# Designing a minibinder against a MarR family regulator

The target is a DNA-binding transcriptional regulator of the MarR family from Actinomycetota, possibly one domain of the full protein. The site spans parts of several helices, their adjoining loops and a short stretch of strand. The binder is a helical protein of 90 residues. Nothing has been assayed, so every structure and every effect on binding described here is a model's prediction.

Target sequence: MAETRWLDDHEQGAWRAYLRMNTVLGAALSRQMQTESMLSMQDFEVLVHLTDVDDARLRVSELARAMRWEKSRLSHHLSRMEKRGLIGREECSSDGRGAFIVLTPEGRAAIEAAAPSHVDAVRRHFFDVLTDDDVKALTSIAGRVIARVEATDTCPSE

Starting binder: MTDEELIAMLSDEELKEIYRLYKESDSEEGFEELKRYVRRLLERLGIEISEFIPGPPTDNAFGRFLFRIAAAAFKYLKANSPEFRRELAQ

The two are predicted to dock like this:
């Protein structure tokens, strides 16, 4: 019978702090976006992904994969964003199949307008309480964890 | 006419109402309410929607116009209304 390798007290303390930080920080940043911009955090996340690609266009399936959203949930949200003019749909001309979600000029203006106050909030709530060494450690820790998770997800072995 | 020229013709209370309605416009009912409100404003001012939407006023074109006007209202209020800035801080 496989025995559980429980977290020790130090590890459990760190793990619980990490989970609580994600909840508390996430709520604070969502509230900031809602009150200081024209966007929700969900709107902002979609727009960020679109601006991160060279031609500012993504298929719904690609965007859902990048955001780790269930596709029908994302499709519903995108329809609401389209009604508000933040994104559009473009008939594919290069491959002749399917449609792309595209950033409208209004959507680009919206994310550009929202970004400064959002960065200020990220600084106030997160980076202003960290040392330079903390930031370096965070980058290293996150990088190692992401690499492990993504290797497990894409590995053909069990 | 520019979006800024339209905003300059509206009162602070009208601008605040556009902003509030926009924040609630991701439902079908909310979108229609915002559309009705802005249409009434344009009618009162004697302004044709064609000045802001070149071509057919499709739902998407109208939605983009409403976003532009709401964004301009938000920008103006943040710059010019201490009361609005205090409301955002709450």
């Amino acid at each position: 019978m496989a025995e559980t390798r429980w977290l020790d007290d130090h590890e459990q303390g760190a793990w619980r702090a990490y989970l609580r930080m994600n909840t508390v920080l996430g709520a604070a940043l969502s509230r900031q976006m809602q009150t200081e911009s024209m966007l929700s955090m969900q709107d902002f996340e979609v727009l960020v992904h679109l601006t991160d690609v060279d031609d500012a266009r993504l298929r719904v399936s690609e965007l859902a994969r990048a955001m780790r959203w269930e596709k029908s949930r994302l499709s519903h949200h995108l329809s609401r964003m389209e009604k508000r003019g933040l994104i559009g749909r473009e008939e594919c001309s290069s491959d002749g199949r399917g449609a792309f979600i595209v950033l409208t000029p209004e959507g680009r203006a919206a994310i550009e307008a929202a970004a400064p106050s959002h960065v200020d909030a990220v600084r106030r709530h997160f980076f202003d309480v960290l040392t330079d060494d903390d930031v370096k450690a965070l980058t290293s820790i996150a990088g190692r964890v992401i690499a492990r998770v993504e290797a497990t997800d894409t590995c053909p072995s069990e | 006419m520019t979006d800024e020229e339209l905003i300059a013709m509206l009162s602070d209370e009208e601008l605040k109402e556009i902003y509030r309605l926009y924040k609630e416009s991701d439902s079908e009912e909310g979108f229609e309410e915002l559309k009705r409100y802005v249409r009434r404003l344009l009618e009162r001012l004697g302004i044709e929607i064609s000045e802001f939407i070149p071509g057919p006023p499709t739902d998407n074109a109208f939605g983009r116009f409403l976003f532009r006007i709401a964004a301009a209202a938000f920008k103006y209020l943040k710059a010019n209304s201490p009361e609005f800035r205090r409301e955002l801080a709450q």

On the target, a loop carrying Ser37 and Met38 follows the helix bearing Gln34. Arg80, Lys83 and Arg84 form a basic patch, and Gly85 and Leu86 lie near the acidic Glu106. Replacements are all in the binder. Each mutant is compared with the parent sequence, meaning the best design up to that point.

## Contacts around Glu106, Met38 and Glu82

When it comes to F67E, predicted binding to the target gets worse. Phe67, in binder helix 4, rests against the target's Met38, Leu86, Glu106 and Ala110, and with glutamate there the model cannot place the binder reliably. A negative charge probably sits poorly among nonpolar side chains and next to another glutamate.

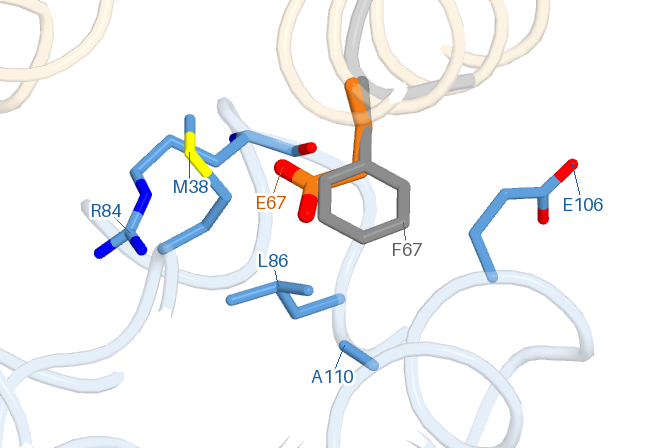
F67E beside target Met38, Leu86, Glu106 and Ala110, with the old side chain in gray, the new one in orange and target residues in blue. Dashes in these pictures mark polar contacts in a single prediction; some don't hold up in repeat predictions, and the text doesn't count them.

Computed for M9K+Y19F: essentially unaltered binding. Position 9 in binder helix 1 makes no lasting contact as either residue, while position 19 in helix 2 leans on target Met38 with or without its hydroxyl. Elsewhere, binder Tyr22 gains a hydrogen bond to the backbone of target Arg84, and binder Arg64 loses its salt bridge to Glu106. The starting design remains the parent sequence.

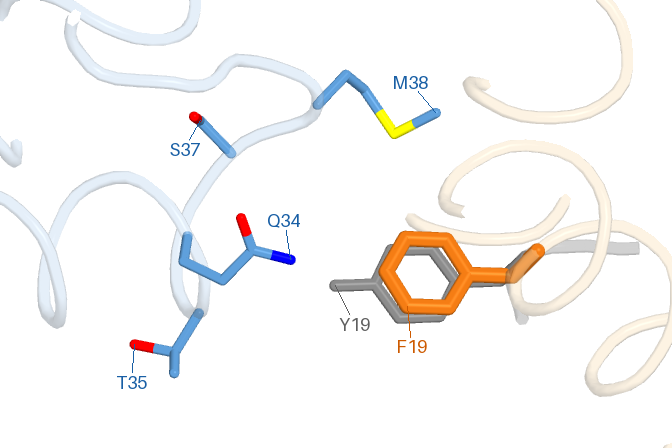
Y19F with target Gln34, Thr35, Ser37 and Met38.

What N60R does, basically, is leave predicted binding as it was. Asn60, in the binder loop before helix 4, hydrogen-bonds to target Glu82. Arginine could in principle pair with that acid but only grazes it, and binder Asp26 stops packing against target Arg80. The original hydrogen bond seems dispensable, and the replacement is not kept.

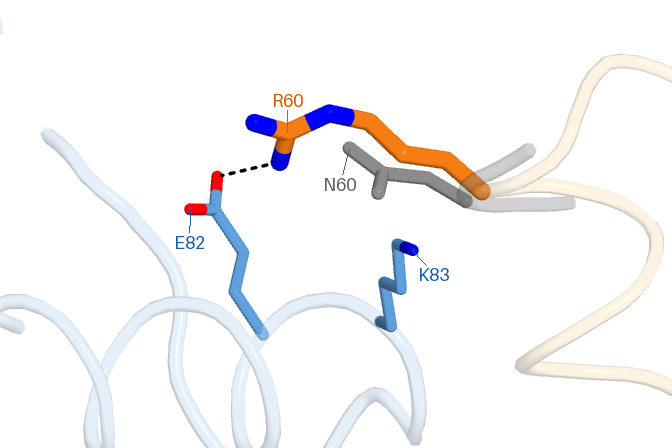
N60R near target Glu82 and Lys83, with the old binder superimposed on the new pose.

With R64E+L88G, predicted binding gets worse. Arg64, in binder helix 4, lies against target Gly85 and Glu106 and forms a salt bridge with the latter, whereas Leu88 in binder helix 5 only brushes Thr35. The mutant has no dependable docked position. Charge reversal opposite Glu106 is a plausible cause, but glycine can also loosen a helix, and this pair cannot separate the effects.

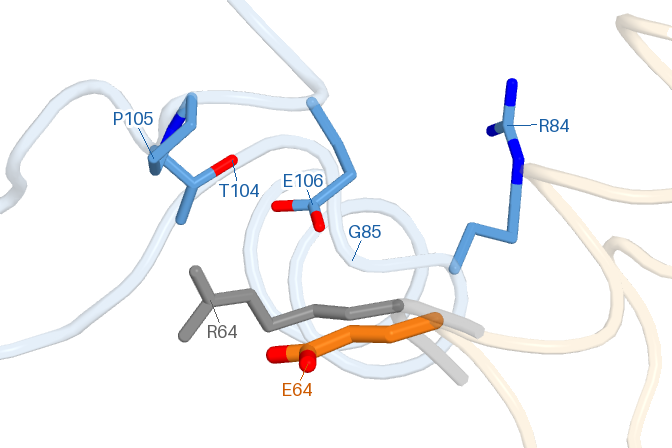
R64E among target Arg84, Gly85, Thr104, Pro105 and Glu106.

## The basic patch and the Met38 loop

Computed for F31W: about the same binding. Phe31, in binder helix 3, lies along target Lys83, and the larger tryptophan reaches Arg84 as well. Aromatic rings suit the long stems of basic side chains, but the added contact brings no clear benefit, so phenylalanine stays.

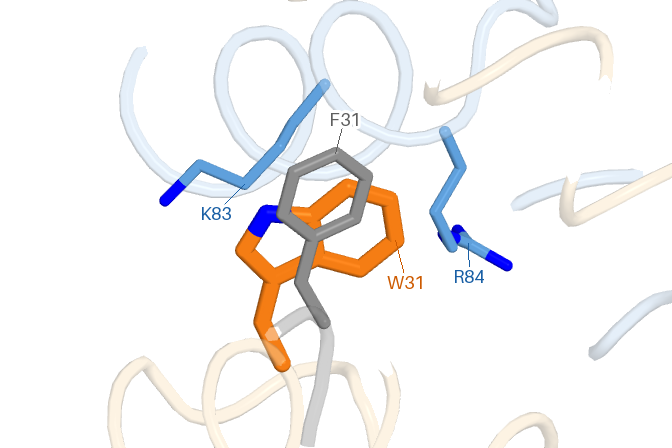
F31W next to target Lys83 and Arg84.

What Y22F+G63E does is reduce predicted binding. Tyr22, in binder helix 2, packs against target Met38 and Arg84, and Gly63 in helix 4 lightly touches Lys83, Arg84 and Gly85. The model finds no convincing placement for the mutant. The lost hydroxyl may matter, or glutamate may crowd a spot that had no side chain, and neither is tested alone.

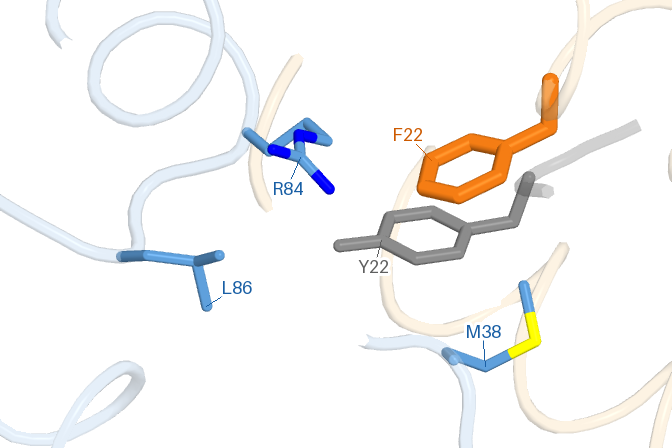
Y22F with target Met38, Arg84 and Leu86.

As for D26A+F74Y, predicted binding gets worse, and the binder's position becomes uncertain. Asp26, in the binder loop after helix 2, makes a salt bridge with target Arg80 that alanine cannot form. Phe74, in helix 4, covers target Glu36, Ser37 and Met38, where an added hydroxyl might not fit. Either change could be responsible.

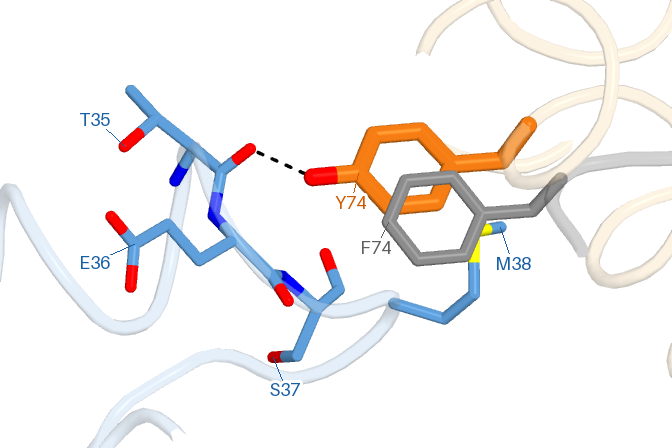
F74Y facing target Thr35, Glu36, Ser37 and Met38.

Computed for Y22W+E28D: much tighter binding to the target. Binder Trp22 retains the packing against Met38 and Arg84 and adds a hydrogen bond to the Met38 backbone, for which its ring NH is a natural donor. Asp28, in binder helix 3, preserves the salt bridge to target Lys83 on a shorter side chain.

Other binder residues gain contacts too: Lys23 packs against Gln34, Phe31 reaches Arg84, and Asn60 bonds to the Glu82 backbone. This suggests a closer overall fit, although the credit belongs to the pair. The mutant becomes the parent sequence.

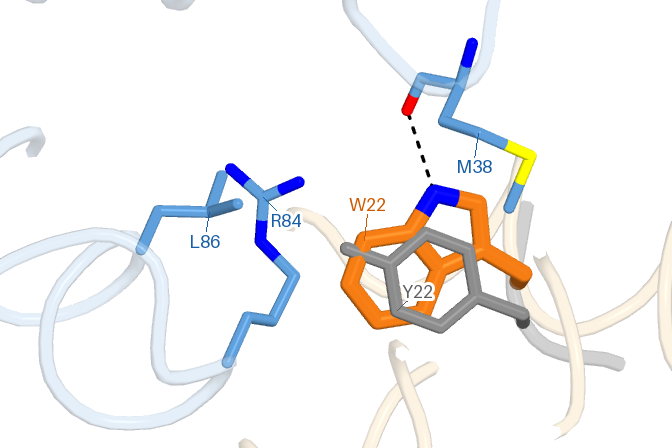
Y22W with target Met38, Arg84 and Leu86.

## Helix 4 and the backbone around Gln34

What F67S does, basically, is leave predicted binding where it was. Serine trades the ring's packing for glancing contact with target Met38, Arg84, Leu86 and Glu106. Binder Trp22 now reaches Leu86, which may compensate, while binder Asp26 comes near the like-charged target Asp43. Serine is not kept, but its tolerance suggests that the trouble with F67E was the charge more than the missing ring.

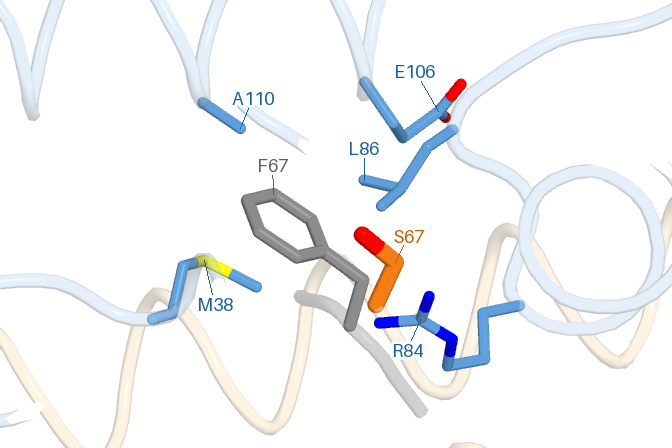
F67S with target Met38, Arg84, Leu86, Glu106 and Ala110.

When it comes to R64E alone, predicted binding gets far worse, and no reliable complex emerges. The parent's arginine rests on target Gly85 and pairs with Glu106, so the replacement probably turns attraction into repulsion. In this parent sequence, the reversal does its damage without any change at binder Leu88.

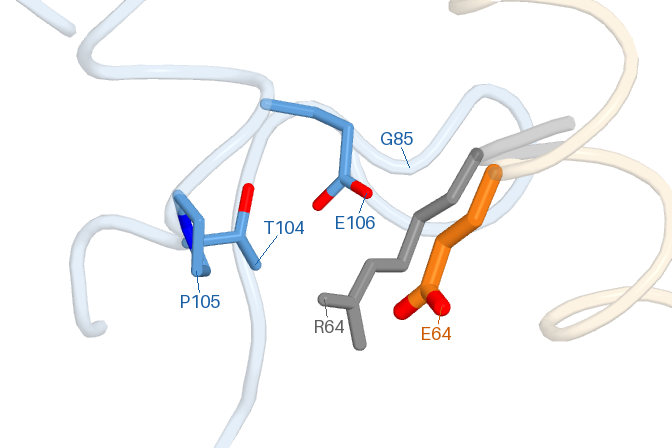
R64E opposite target Gly85, Thr104, Pro105 and Glu106.

Computed for K23Y: much weaker binding. Lys23, in binder helix 2, hydrogen-bonds to the backbone of target Gln34, Ser37 and Leu39, a good match between an amino group and carbonyls at a helix end. Tyrosine still packs against Gln34 and hydrogen-bonds to it, but the backbone bonds disappear, as does binder Phe31's contact with Arg84. These losses may contribute to the drop.

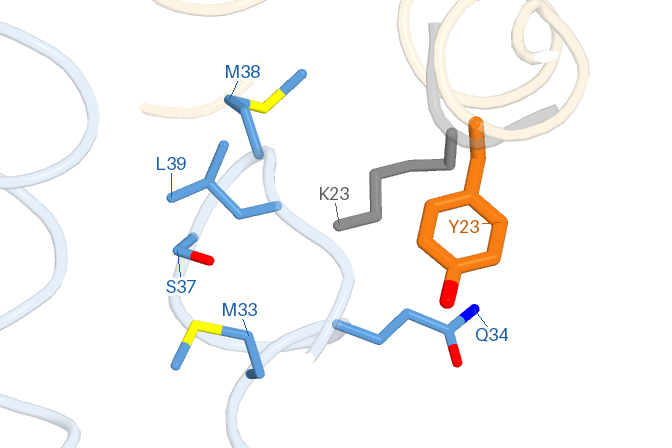
K23Y beside target Met33, Gln34, Ser37, Met38 and Leu39.

What F67I does is leave predicted binding about the same. Isoleucine holds on to target Leu86 and Glu106 but gives up Met38 and Ala110. As with serine, the ring's wider reach appears unnecessary, and the parent sequence is unchanged.

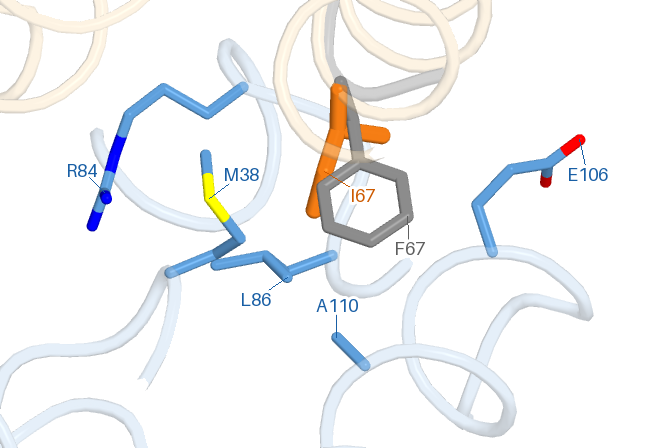
F67I with target Met38, Arg84, Leu86, Glu106 and Ala110.

With R64W, predicted binding gets far worse, and the model cannot settle on a binding position. Tryptophan offers a broad surface for target Gly85 but cannot replace the salt bridge to Glu106. Since both an acid and a neutral aromatic fare badly, the position seems to need arginine's positive charge, its slender shape, or both.

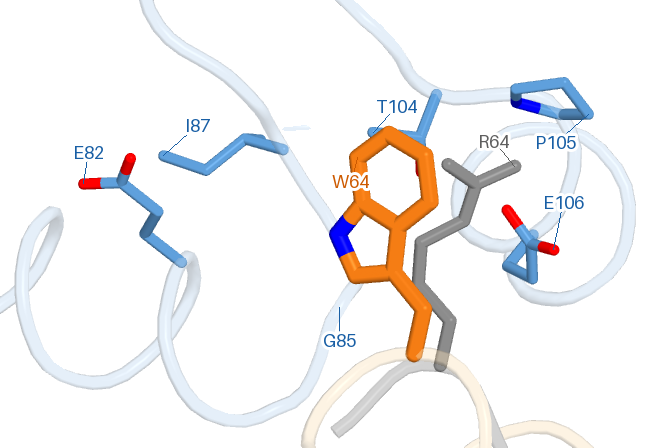
R64W near target Glu82, Gly85, Ile87, Thr104 and Glu106.

Computed for K23L: weaker binding. Leucine maintains the packing against target Gln34, but its side chain cannot hydrogen-bond to the backbone there. Binder Tyr19 picks up a bond to the Gln34 backbone, apparently without making up the difference, and binder Asp26 moves close to target Asp43. Lysine stays.

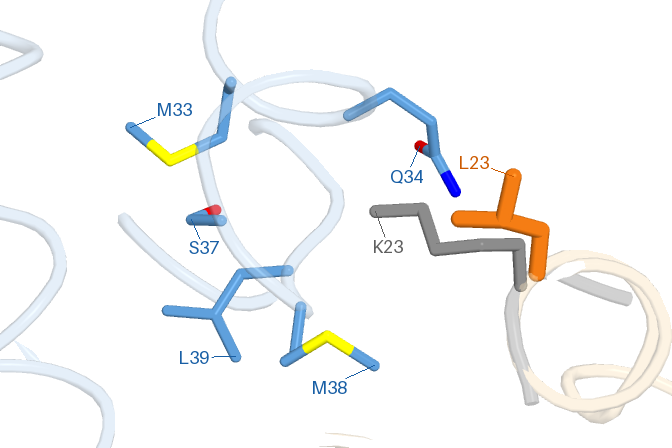
K23L beside target Met33, Gln34, Ser37, Met38 and Leu39.

## The polar rim and the surface around Met38

What D26E+N60A does, basically, is reduce predicted binding. Binder Glu26 keeps the backbone hydrogen bond to Arg80 and adds a hydrogen bond to Ser40 and a salt bridge to Arg84, but it also lies near the target's acidic Asp43. Binder Ala60 loses asparagine's bonds to the Glu82 and Ile87 backbone.

Farther off, binder Arg64 and Arg68 lose their salt bridges to Glu106, and Phe31 leaves Arg84. The losses seem to outweigh the local gains, though neither replacement can be singled out.

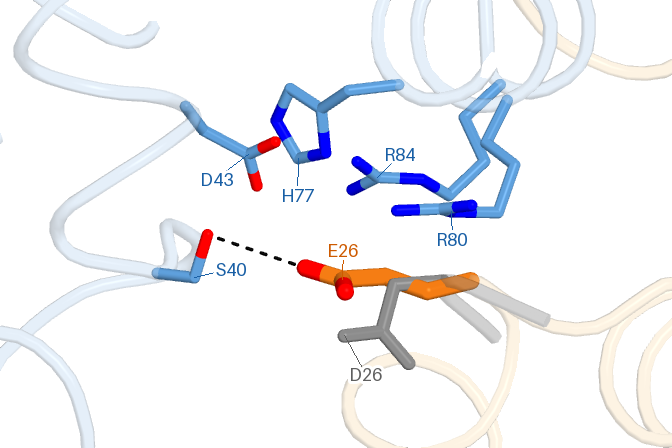
D26E among target Ser40, Asp43, His77, Arg80 and Arg84.

When it comes to A70S, predicted binding gets better. Position 70, in binder helix 4, only skims target Met38 as either alanine or serine, so the contacts do not explain the gain. The mutant becomes the parent sequence, carrying Y22W+E28D+A70S.

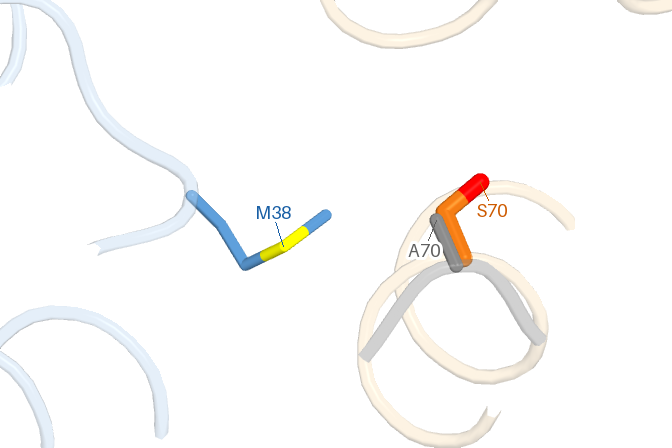
A70S next to target Met38.

Computed for F67L: tighter binding. Leucine packs against target Leu86 and Glu106 and lets go of Met38 and Ala110. Binder Asp26 gains packing against Arg84, while binder Arg68 loses its salt bridge to Glu106.

Isoleucine touched the same residues without a gain, so the contacts alone do not account for this. Leucine's shape or its greater preference for helices may help, as may the Ser70 now present. F67L joins the parent sequence.

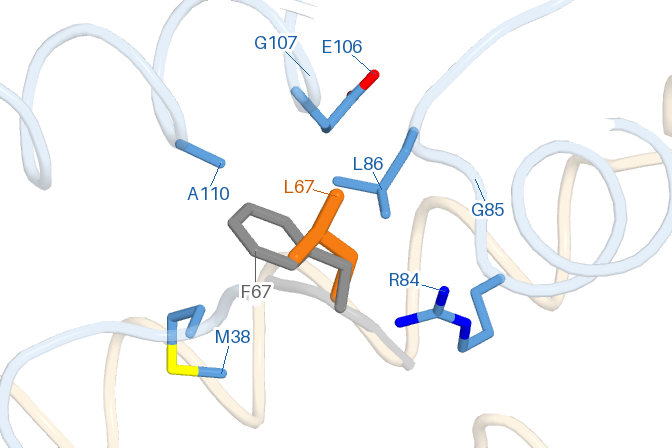
F67L with target Met38, Arg84, Leu86, Glu106 and Ala110.

What K23F does is leave predicted binding about as it was. Phenylalanine gives up lysine's bonds to the Gln34 and Ser37 backbone but packs against both Gln34 and Met38. Binder Ser25 gains a hydrogen bond to target Arg84, and binder Tyr19 loses contact with Met38.

The backbone bonds are therefore not indispensable. Packing on Met38, which neither tyrosine nor leucine achieved, may offset their loss, although those mutants had an earlier parent. Lysine is retained.

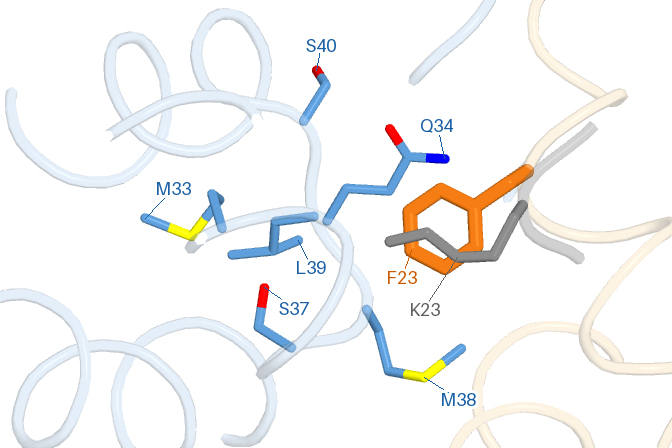
K23F beside target Gln34, Ser37, Met38, Leu39 and Ser40.

## The resulting complex

The best design overall carries Y22W+E28D+F67L+A70S. It is predicted to bind far better than the starting design, and its interface is modelled with confidence.

Final binder: MTDEELIAMLSDEELKEIYRLWKESDSDEGFEELKRYVRRLLERLGIEISEFIPGPPTDNAFGRFLLRISAAAFKYLKANSPEFRRELAQ

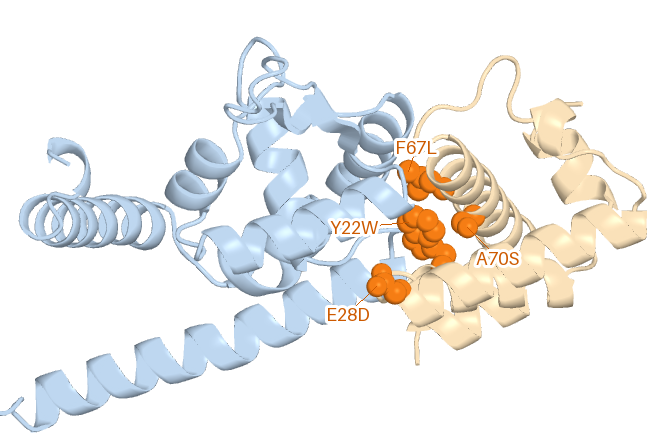
The whole final complex, with the target in pale blue, the binder in pale orange and side chains that differ from the start as orange spheres.

## What this target wants from a binder

The predictions favor nonpolar cover for target Met38, supplied by binder Tyr19, Trp22, Ala71 and Phe74. Trp22 also bonds to the Met38 backbone and reaches Arg84, and it arrives together with Asp28 in the one large predicted gain. At the basic patch, the modelled arrangement combines acids with a ring: binder Asp26 pairs with Arg84, Asp28 pairs with Arg80 and Lys83, and Phe31 lies on Lys83 and Arg84.

Opposite target Glu106, the predictions strongly favor arginine at binder position 64. Position 67 tolerates several uncharged side chains and does best with leucine against Leu86. At position 23, lysine suits the backbone around Gln34, and only phenylalanine matches it among those tried. Serine is favored over alanine at position 70, for reasons that remain unclear.

The changes to avoid, on these predictions, are glutamate at binder positions 64 and 67, tryptophan at 64, and tyrosine or leucine at 23. Y22F+G63E, D26A+F74Y and D26E+N60A are disfavored as pairs, with the blame unresolved. Extra contacts do not by themselves promise tighter predicted binding, as F31W shows.